Binding a mixed acidic and aromatic surface on an MbtK/IucB-like acyltransferase

How does a small helical protein hold on to a surface that is partly greasy and partly charged? Our target, an acyltransferase MbtK/IucB-like conserved domain-containing protein from Pseudomonadota, sets aromatic rings and methionines among carboxylates and arginines. Covering the nonpolar groups is generally favorable, but taking water away from their charged neighbors has a price.

Here is the target: MTELIYPARQRPALNPDLALRDLNLDTDIAILHPWYQMDYAHFWNMQNMTPEATRAFYADALASGAMRAYMGFYRGEPAFVVERYEPRLDEVSTRYEVADGDVGMHFFVAPSSAPIRNFTRDVLRVVMAFMFDHCQAKRVVVEPDIRNTKVHRLNHQVGFVDSAVIQLSWKTAQLSFCTASDFAQTLEG

And here is the starting minibinder, 85 residues long: LTKYQRILLKIEEVMVKLFRAQGNKKNVKKIKKAAKKFMKKAKKSDDQLEVVKEFVDYTFETFDVPEPKKILLKSIVLMLKRDSN

Predicted complex (target, then binder):
Amino acid sequence: MTELIYPARQRPALNPDLALRDLNLDTDIAILHPWYQMDYAHFWNMQNMTPEATRAFYADALASGAMRAYMGFYRGEPAFVVERYEPRLDEVSTRYEVADGDVGMHFFVAPSSAPIRNFTRDVLRVVMAFMFDHCQAKRVVVEPDIRNTKVHRLNHQVGFVDSAVIQLSWKTAQLSFCTASDFAQTLEG
Amino acid sequence: LTKYQRILLKIEEVMVKLFRAQGNKKNVKKIKKAAKKFMKKAKKSDDQLEVVKEFVDYTFETFDVPEPKKILLKSIVLMLKRDSN
């Protein structure tokens, strides 16, 4: 059983019911795979796969050293997943000059039958704190599809500043950056 | 173009940039010729991802590719691209 590595309660400004641990390939695919097959997950791009293909993707990605993954919990129940990636080892590095301390991030929040007010924002705040506190990021890098308007609004709420629009092999993306200072300012008040 | 065909072009772009930085005009020519061949194959294939994997295998077998570039190319192919939700 994998121990929690980031209980959000350790920081007063974060939702204390949230926590992260390392992804466990032996237990977590059975949770993640069904989430990914839902229409809700179309931007996550993991649809039309077998459970075995989903596991193989994570096994290969983790073994490469280009990415790490974390299971997220709300009140002890699986609720989201975070992927941290190295921009120097990602396609995004072909479209901007990667700086030392840049850390890439994607997150996926599971669908809920009982919506919680501001839940995705609360998750993103915990993810950002985790990137700066645990992953030692100096700057977090994201590249959402220009069509993903919900994520753009959420990113701005946590301190991301838009840079260039870039063309990747599979999407047109809004490159955006958030420093630790940018993020911290969104928690003041 | 399909996403897999765009990945073929991205692999070519990475390798062309590497070879130009090395001043290796012959390898620029060779990778461009191979990219055209694999693009034709992908356009006829029922499994374009497999054609992409073959192009990566060809690239690693044919050229001296630095380890960081191997990881980059593998990540372009193996990591499905995601947006946060």

Every structure and every verdict on binding here comes from computation, not experiment. Each variant is built on the best design so far, the working design, and compared with it. Mutations are always in the binder.

1. We begin with K3->L/S84->D against the starting design, and the predicted advantage goes to the start by a wide margin. Binder K3 only grazes target W170, whereas S84 lies against target F107 and V151 and hydrogen-bonds to the F107 backbone. The variant cannot be placed reliably. Burying a carboxylate is a plausible cause, though the two mutations are not separated.

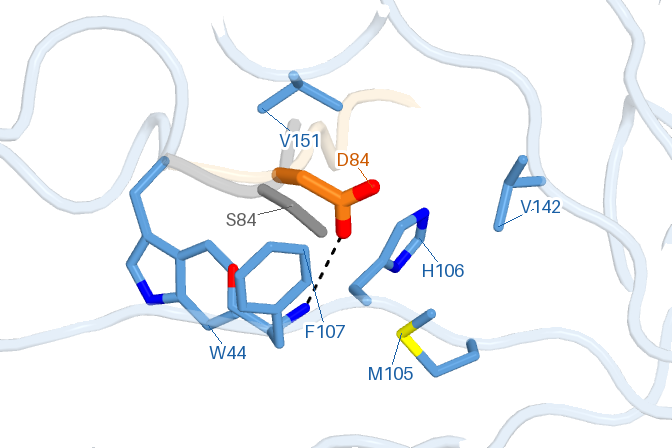
S84->D is shown near target F107 and V151, with the old side chain gray, the new one orange and target residues blue. Each close-up shows one of several predicted models, with close polar atoms joined by dashes; a bond that most other predictions lack is treated as absent in the text.

2. In predicted binding, the E13->Q variant is impaired. Binder E13, on helix 1, forms a salt bridge with target R95. Glutamine keeps the length but drops the charge, and no dependable complex emerges, which suggests that the charge matters.

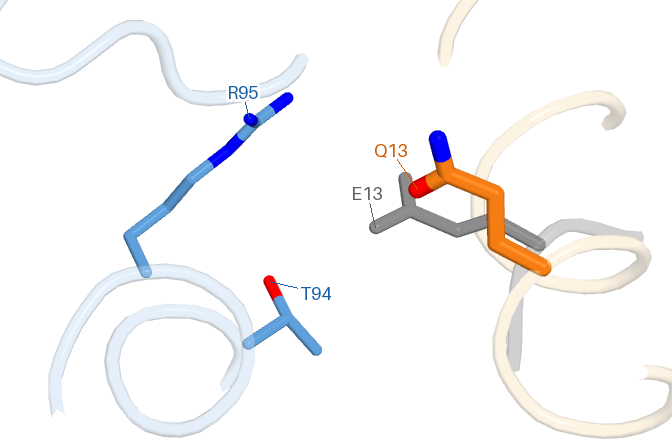
E13->Q is shown beside target T94 and R95.

3. L72->Y/M79->V is expected to lower affinity sharply. On binder helix 4, L72 rests on target L89 and D90, while M79 reaches target F57 and M67. The variant's placement is uncertain. Tyrosine may be too bulky, valine too short, or both.

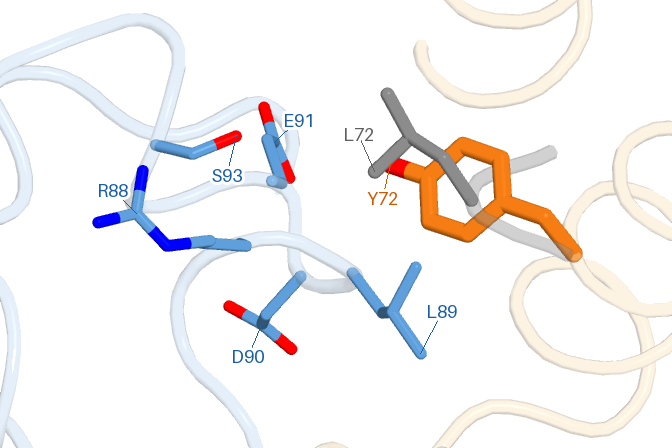
L72->Y appears with target L89, D90 and E91.

4. For I7->N/R82->M, the model expects binding to fall. Binder I7 hardly meets target S169, but R82 lies among target W44, M46, F57 and H106 and pairs with target E83. Methionine can mimic arginine's greasy stem but not its charged tip, which may be why this double mutant finds no clear binding mode.

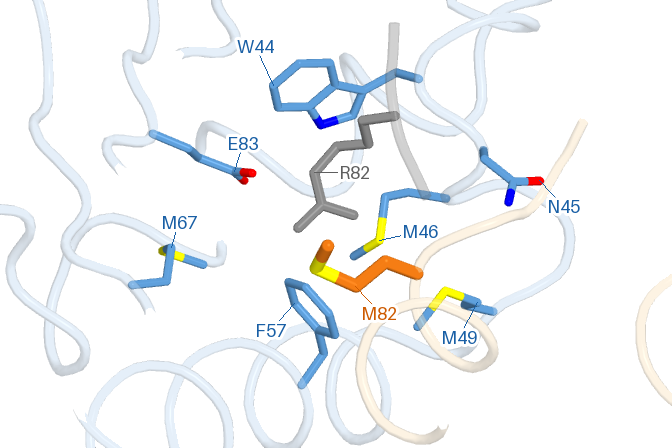
R82->M is laid onto the earlier design's pose, among target W44, M46, F57 and E83.

5. Set I76->Q against the working design, and the prediction strongly favors the working design. Binder I76 presses against target E91, and with glutamine the complex is poorly defined. Even beside an acid, a compact nonpolar side chain seems to fit better.

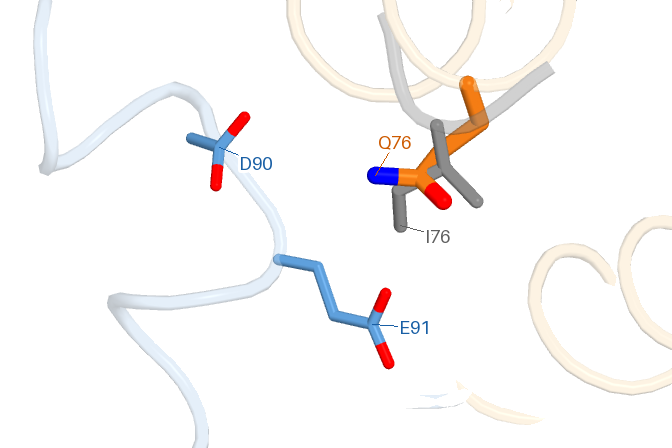
I76->Q is drawn with target D90 and E91.

6. As for binding, the E13->N variant is predicted to be badly impaired. No convincing arrangement replaces the salt bridge to target R95. Asparagine gives up reach as well as charge, perhaps explaining why it fares worse than glutamine.

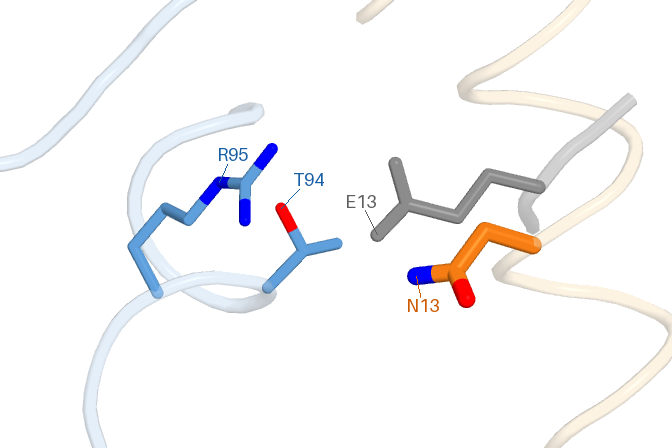
E13->N appears next to target T94 and R95.

7. R82->E in the binder is expected to cut affinity greatly. This puts an acid where arginine pairs with target E83. Repulsion is the natural inference, though there is no trustworthy structure of the variant complex to check.

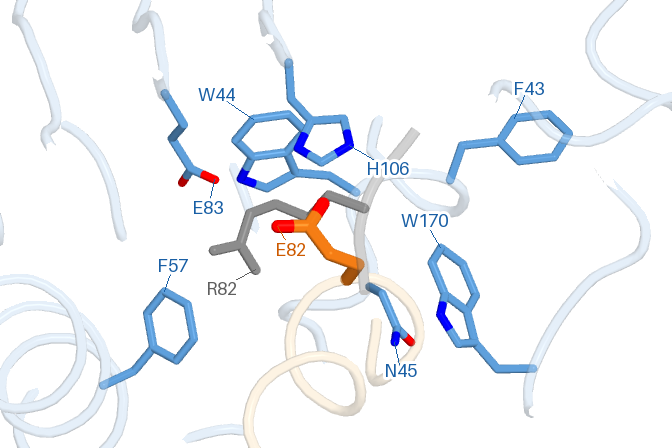
R82->E is overlaid on the earlier design's pose, near target W44, F57, E83 and H106.

8. For D83->N, the model expects binding to rise substantially. Binder D83 contacts target F43 and P144 and forms a salt bridge with target K171, but it also sits near the like charge of target D145. With asparagine the binder shifts, and N83 lies against target N45 and W170, hydrogen-bonding to N45. Binder I7 gains contact with target S169, and R82 with target N45. Meanwhile binder K81 lets go of target N45 and W170, and S84 loses its hydrogen bond to target F107. Removing the charge apparently allows a better seating overall. This becomes the working design.

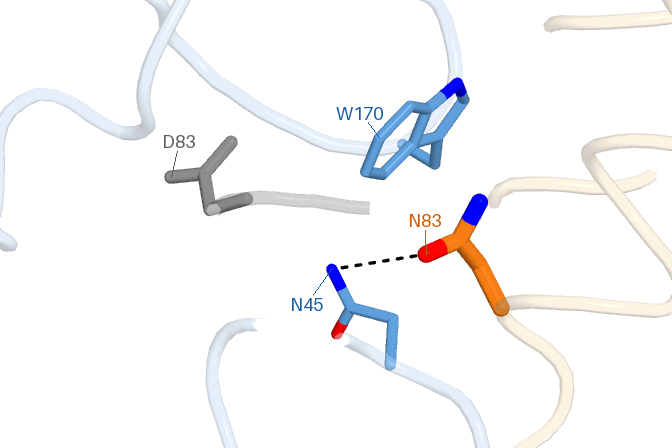
D83->N is shown with target N45 and W170, the old binder laid onto the new pose.

9. With I76->E, the predicted advantage lies heavily with our new working design. Isoleucine's contact with target E91 gives way to an unresolved complex. As with glutamine, we lose nonpolar surface, and here we probably add repulsion between acids.

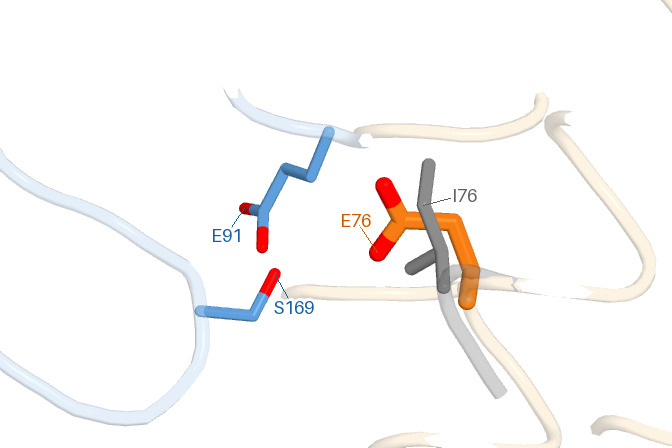
I76->E is drawn beside target E91 and S169.

10. Modelled binding is impaired in the I7->Y/K10->N variant. Binder I7 touches target S169, and tyrosine extends that to target E91 and W170. Binder K10 has a salt bridge to target E91 and a hydrogen bond to target T94, while asparagine hydrogen-bonds to target E91, R95 and S169. These contacts look reasonable and do not explain the decline.

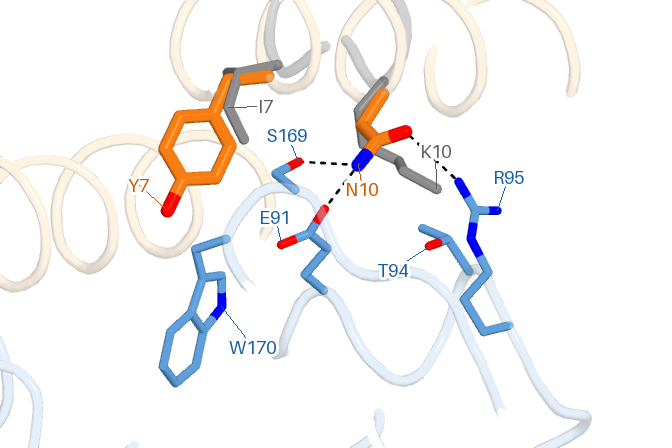
I7->Y/K10->N appears among target E91, T94, R95, S169 and W170.

11. R82->L/N83->H is expected to lower affinity considerably. Leucine still touches target M46 and F57, but lacks arginine's salt bridge to target E83 and hydrogen bond to the target W44 backbone. Histidine keeps target W170 and loses N45. Binder R6, S75 and M79 also shed contacts, so the disturbance seems to spread along the interface.

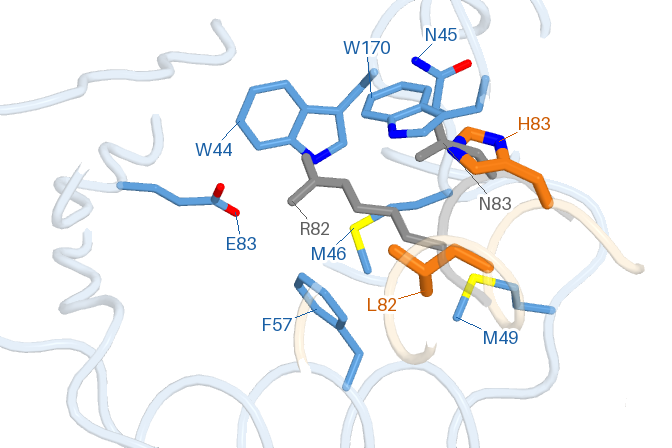
R82->L/N83->H is shown with target W44, N45, F57, E83 and W170.

12. For K10->A, the model expects binding to hold. Alanine only brushes target E91, giving up lysine's salt bridge there and its hydrogen bond to target T94. But lysine also sits near the positive target R95, so its benefits and costs may roughly cancel. The working design stays as it is.

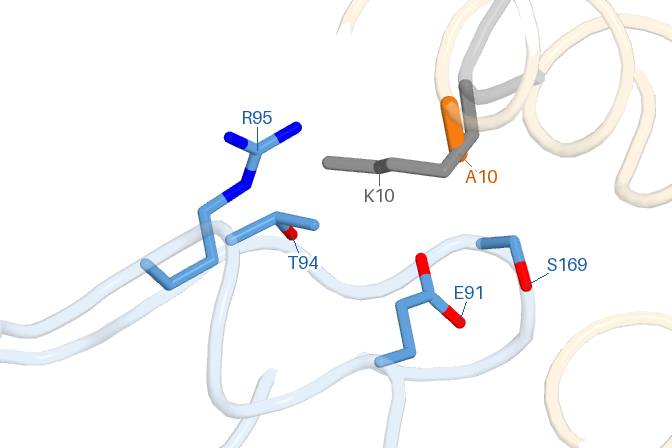
K10->A is drawn near target E91, T94 and R95.

13. L78->I/R82->M against the working design gives a large predicted advantage to the working design. Binder L78 covers target F57, D60 and A61, and the variant has no reliable placement. Methionine again removes the charge facing target E83, and branched isoleucine may suit the helix less well, but we cannot divide the blame.

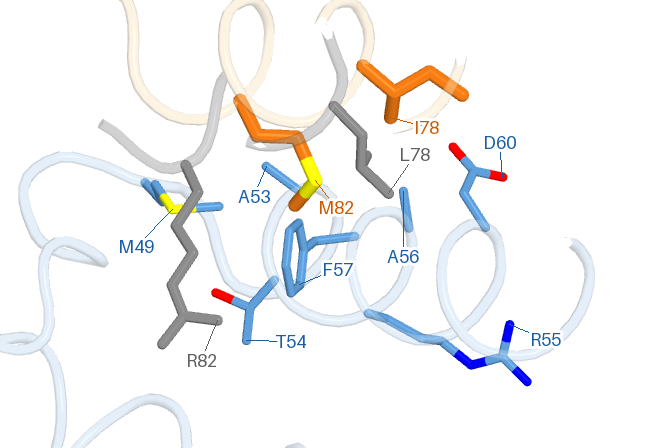
L78->I/R82->M is laid onto the earlier design's pose, beside target M49, F57 and D60.

14. In computed binding, the R82->P variant is severely impaired. Proline touches only target M49, abandoning arginine's network around target W44, F57 and E83, and it probably distorts helix 4. Binder K3 and K81 pick up contacts, but M79 loses target F57 and N83 loses target W170.

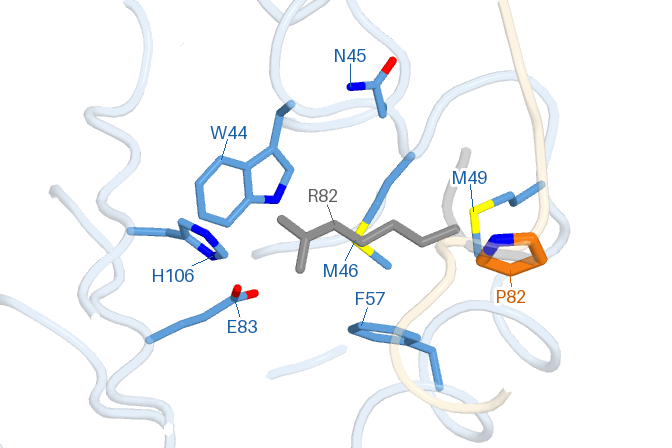
R82->P appears with target W44, M49, F57 and E83.

15. R6->Y/M79->Q is expected to reduce affinity steeply. Tyrosine stays against target S169 but lacks arginine's hydrogen bond to that backbone. Glutamine keeps methionine's contact with target W170 but not with target F57. Either loss could matter.

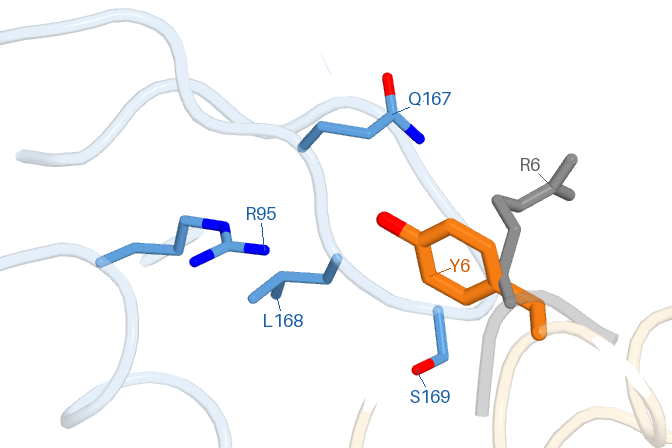
R6->Y is shown near target Q167, L168 and S169.

16. For K10->V, the model expects binding to rise. Valine rests against target E91 without lysine's polar bonds, and binder N83 loses its hydrogen bond to target N45. Like alanine, valine removes a positive charge near target R95, but it also keeps real packing, which may make the difference. We carry it forward.

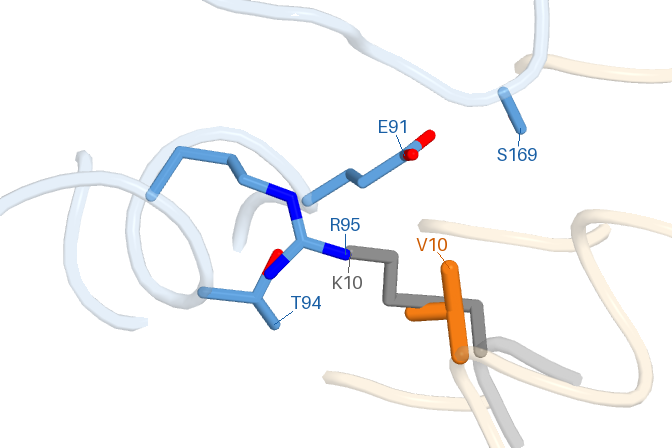
K10->V is drawn with target E91, T94 and R95.

17. Compare K3->M/I7->G with the working design, and the predicted advantage goes to the variant. Methionine lies on target W170, as lysine does by this stage, while glycine nearly withdraws from isoleucine's contact with target S169. An uncharged chain may suit the indole ring better, but the contacts do not settle which mutation helps. Both join the working design.

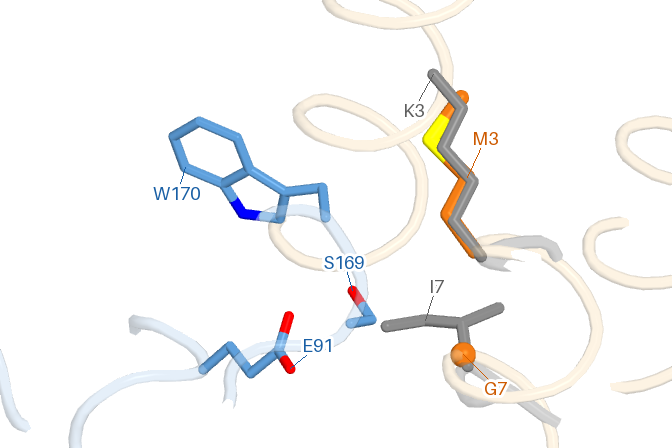
K3->M/I7->G appears beside target S169 and W170.

18. Binding of the I76->Q/L80->K variant is predicted to be impaired. Glutamine trades packing on target E91 for a hydrogen bond. Binder L80 scarcely reaches target S169 and W170, whereas lysine forms a salt bridge with target E91 and hydrogen-bonds to S169. Binder S75, however, loses its bond to the target L89 backbone. The new polar contacts may not repay that loss and the cost of shedding water.

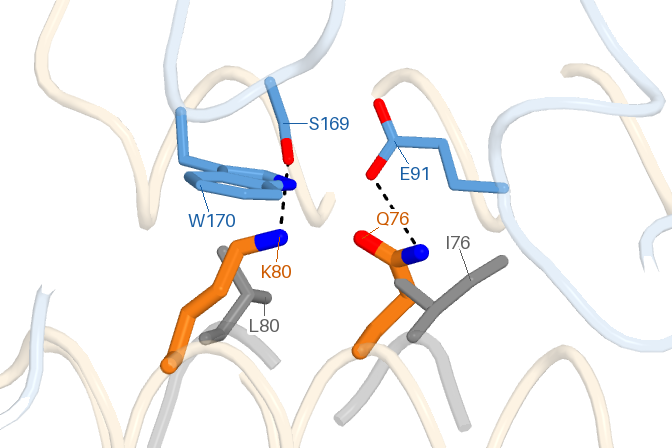
I76->Q/L80->K is shown with target E91, S169 and W170.

The best design overall is therefore variant 17, carrying K3->M/I7->G/K10->V/D83->N. It is predicted to bind far better than the start, with a confidently modelled interface.

Its sequence is: LTMYQRGLLVIEEVMVKLFRAQGNKKNVKKIKKAAKKFMKKAKKSDDQLEVVKEFVDYTFETFDVPEPKKILLKSIVLMLKRNSN

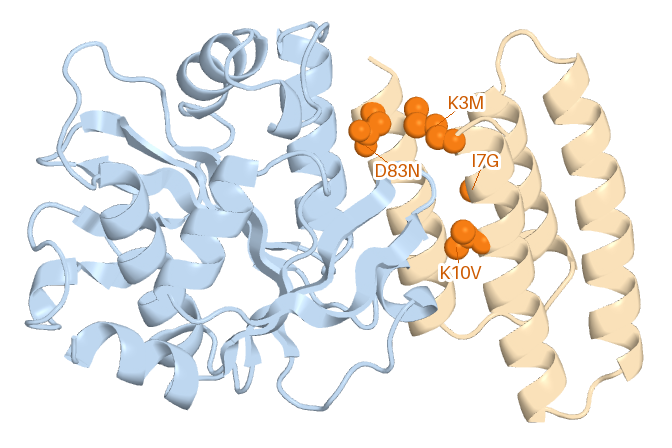
The whole final complex is shown with the target pale blue, the binder pale orange and side chains that differ from the start as orange spheres.

So what does this target want? On binder helix 4, the predictions favor arginine at 82, with its stem against target M46 and F57 and its charge paired with target E83. Next to it they favor neutral asparagine at binder 83, against target N45 and W170. Nonpolar I76 covers target E91, and binder L72, L78 and M79 look worth keeping, though they are changed only in pairs. On helix 1, the predictions favor glutamate at 13 facing target R95, valine at 10 against target E91, and methionine at 3 together with glycine at 7.

They argue against replacing binder R82, neutralizing E13, keeping an acid at binder 83, or making position 76 polar. Around target E91 in particular, compact nonpolar contact is predicted to serve better than added hydrogen bonds and salt bridges.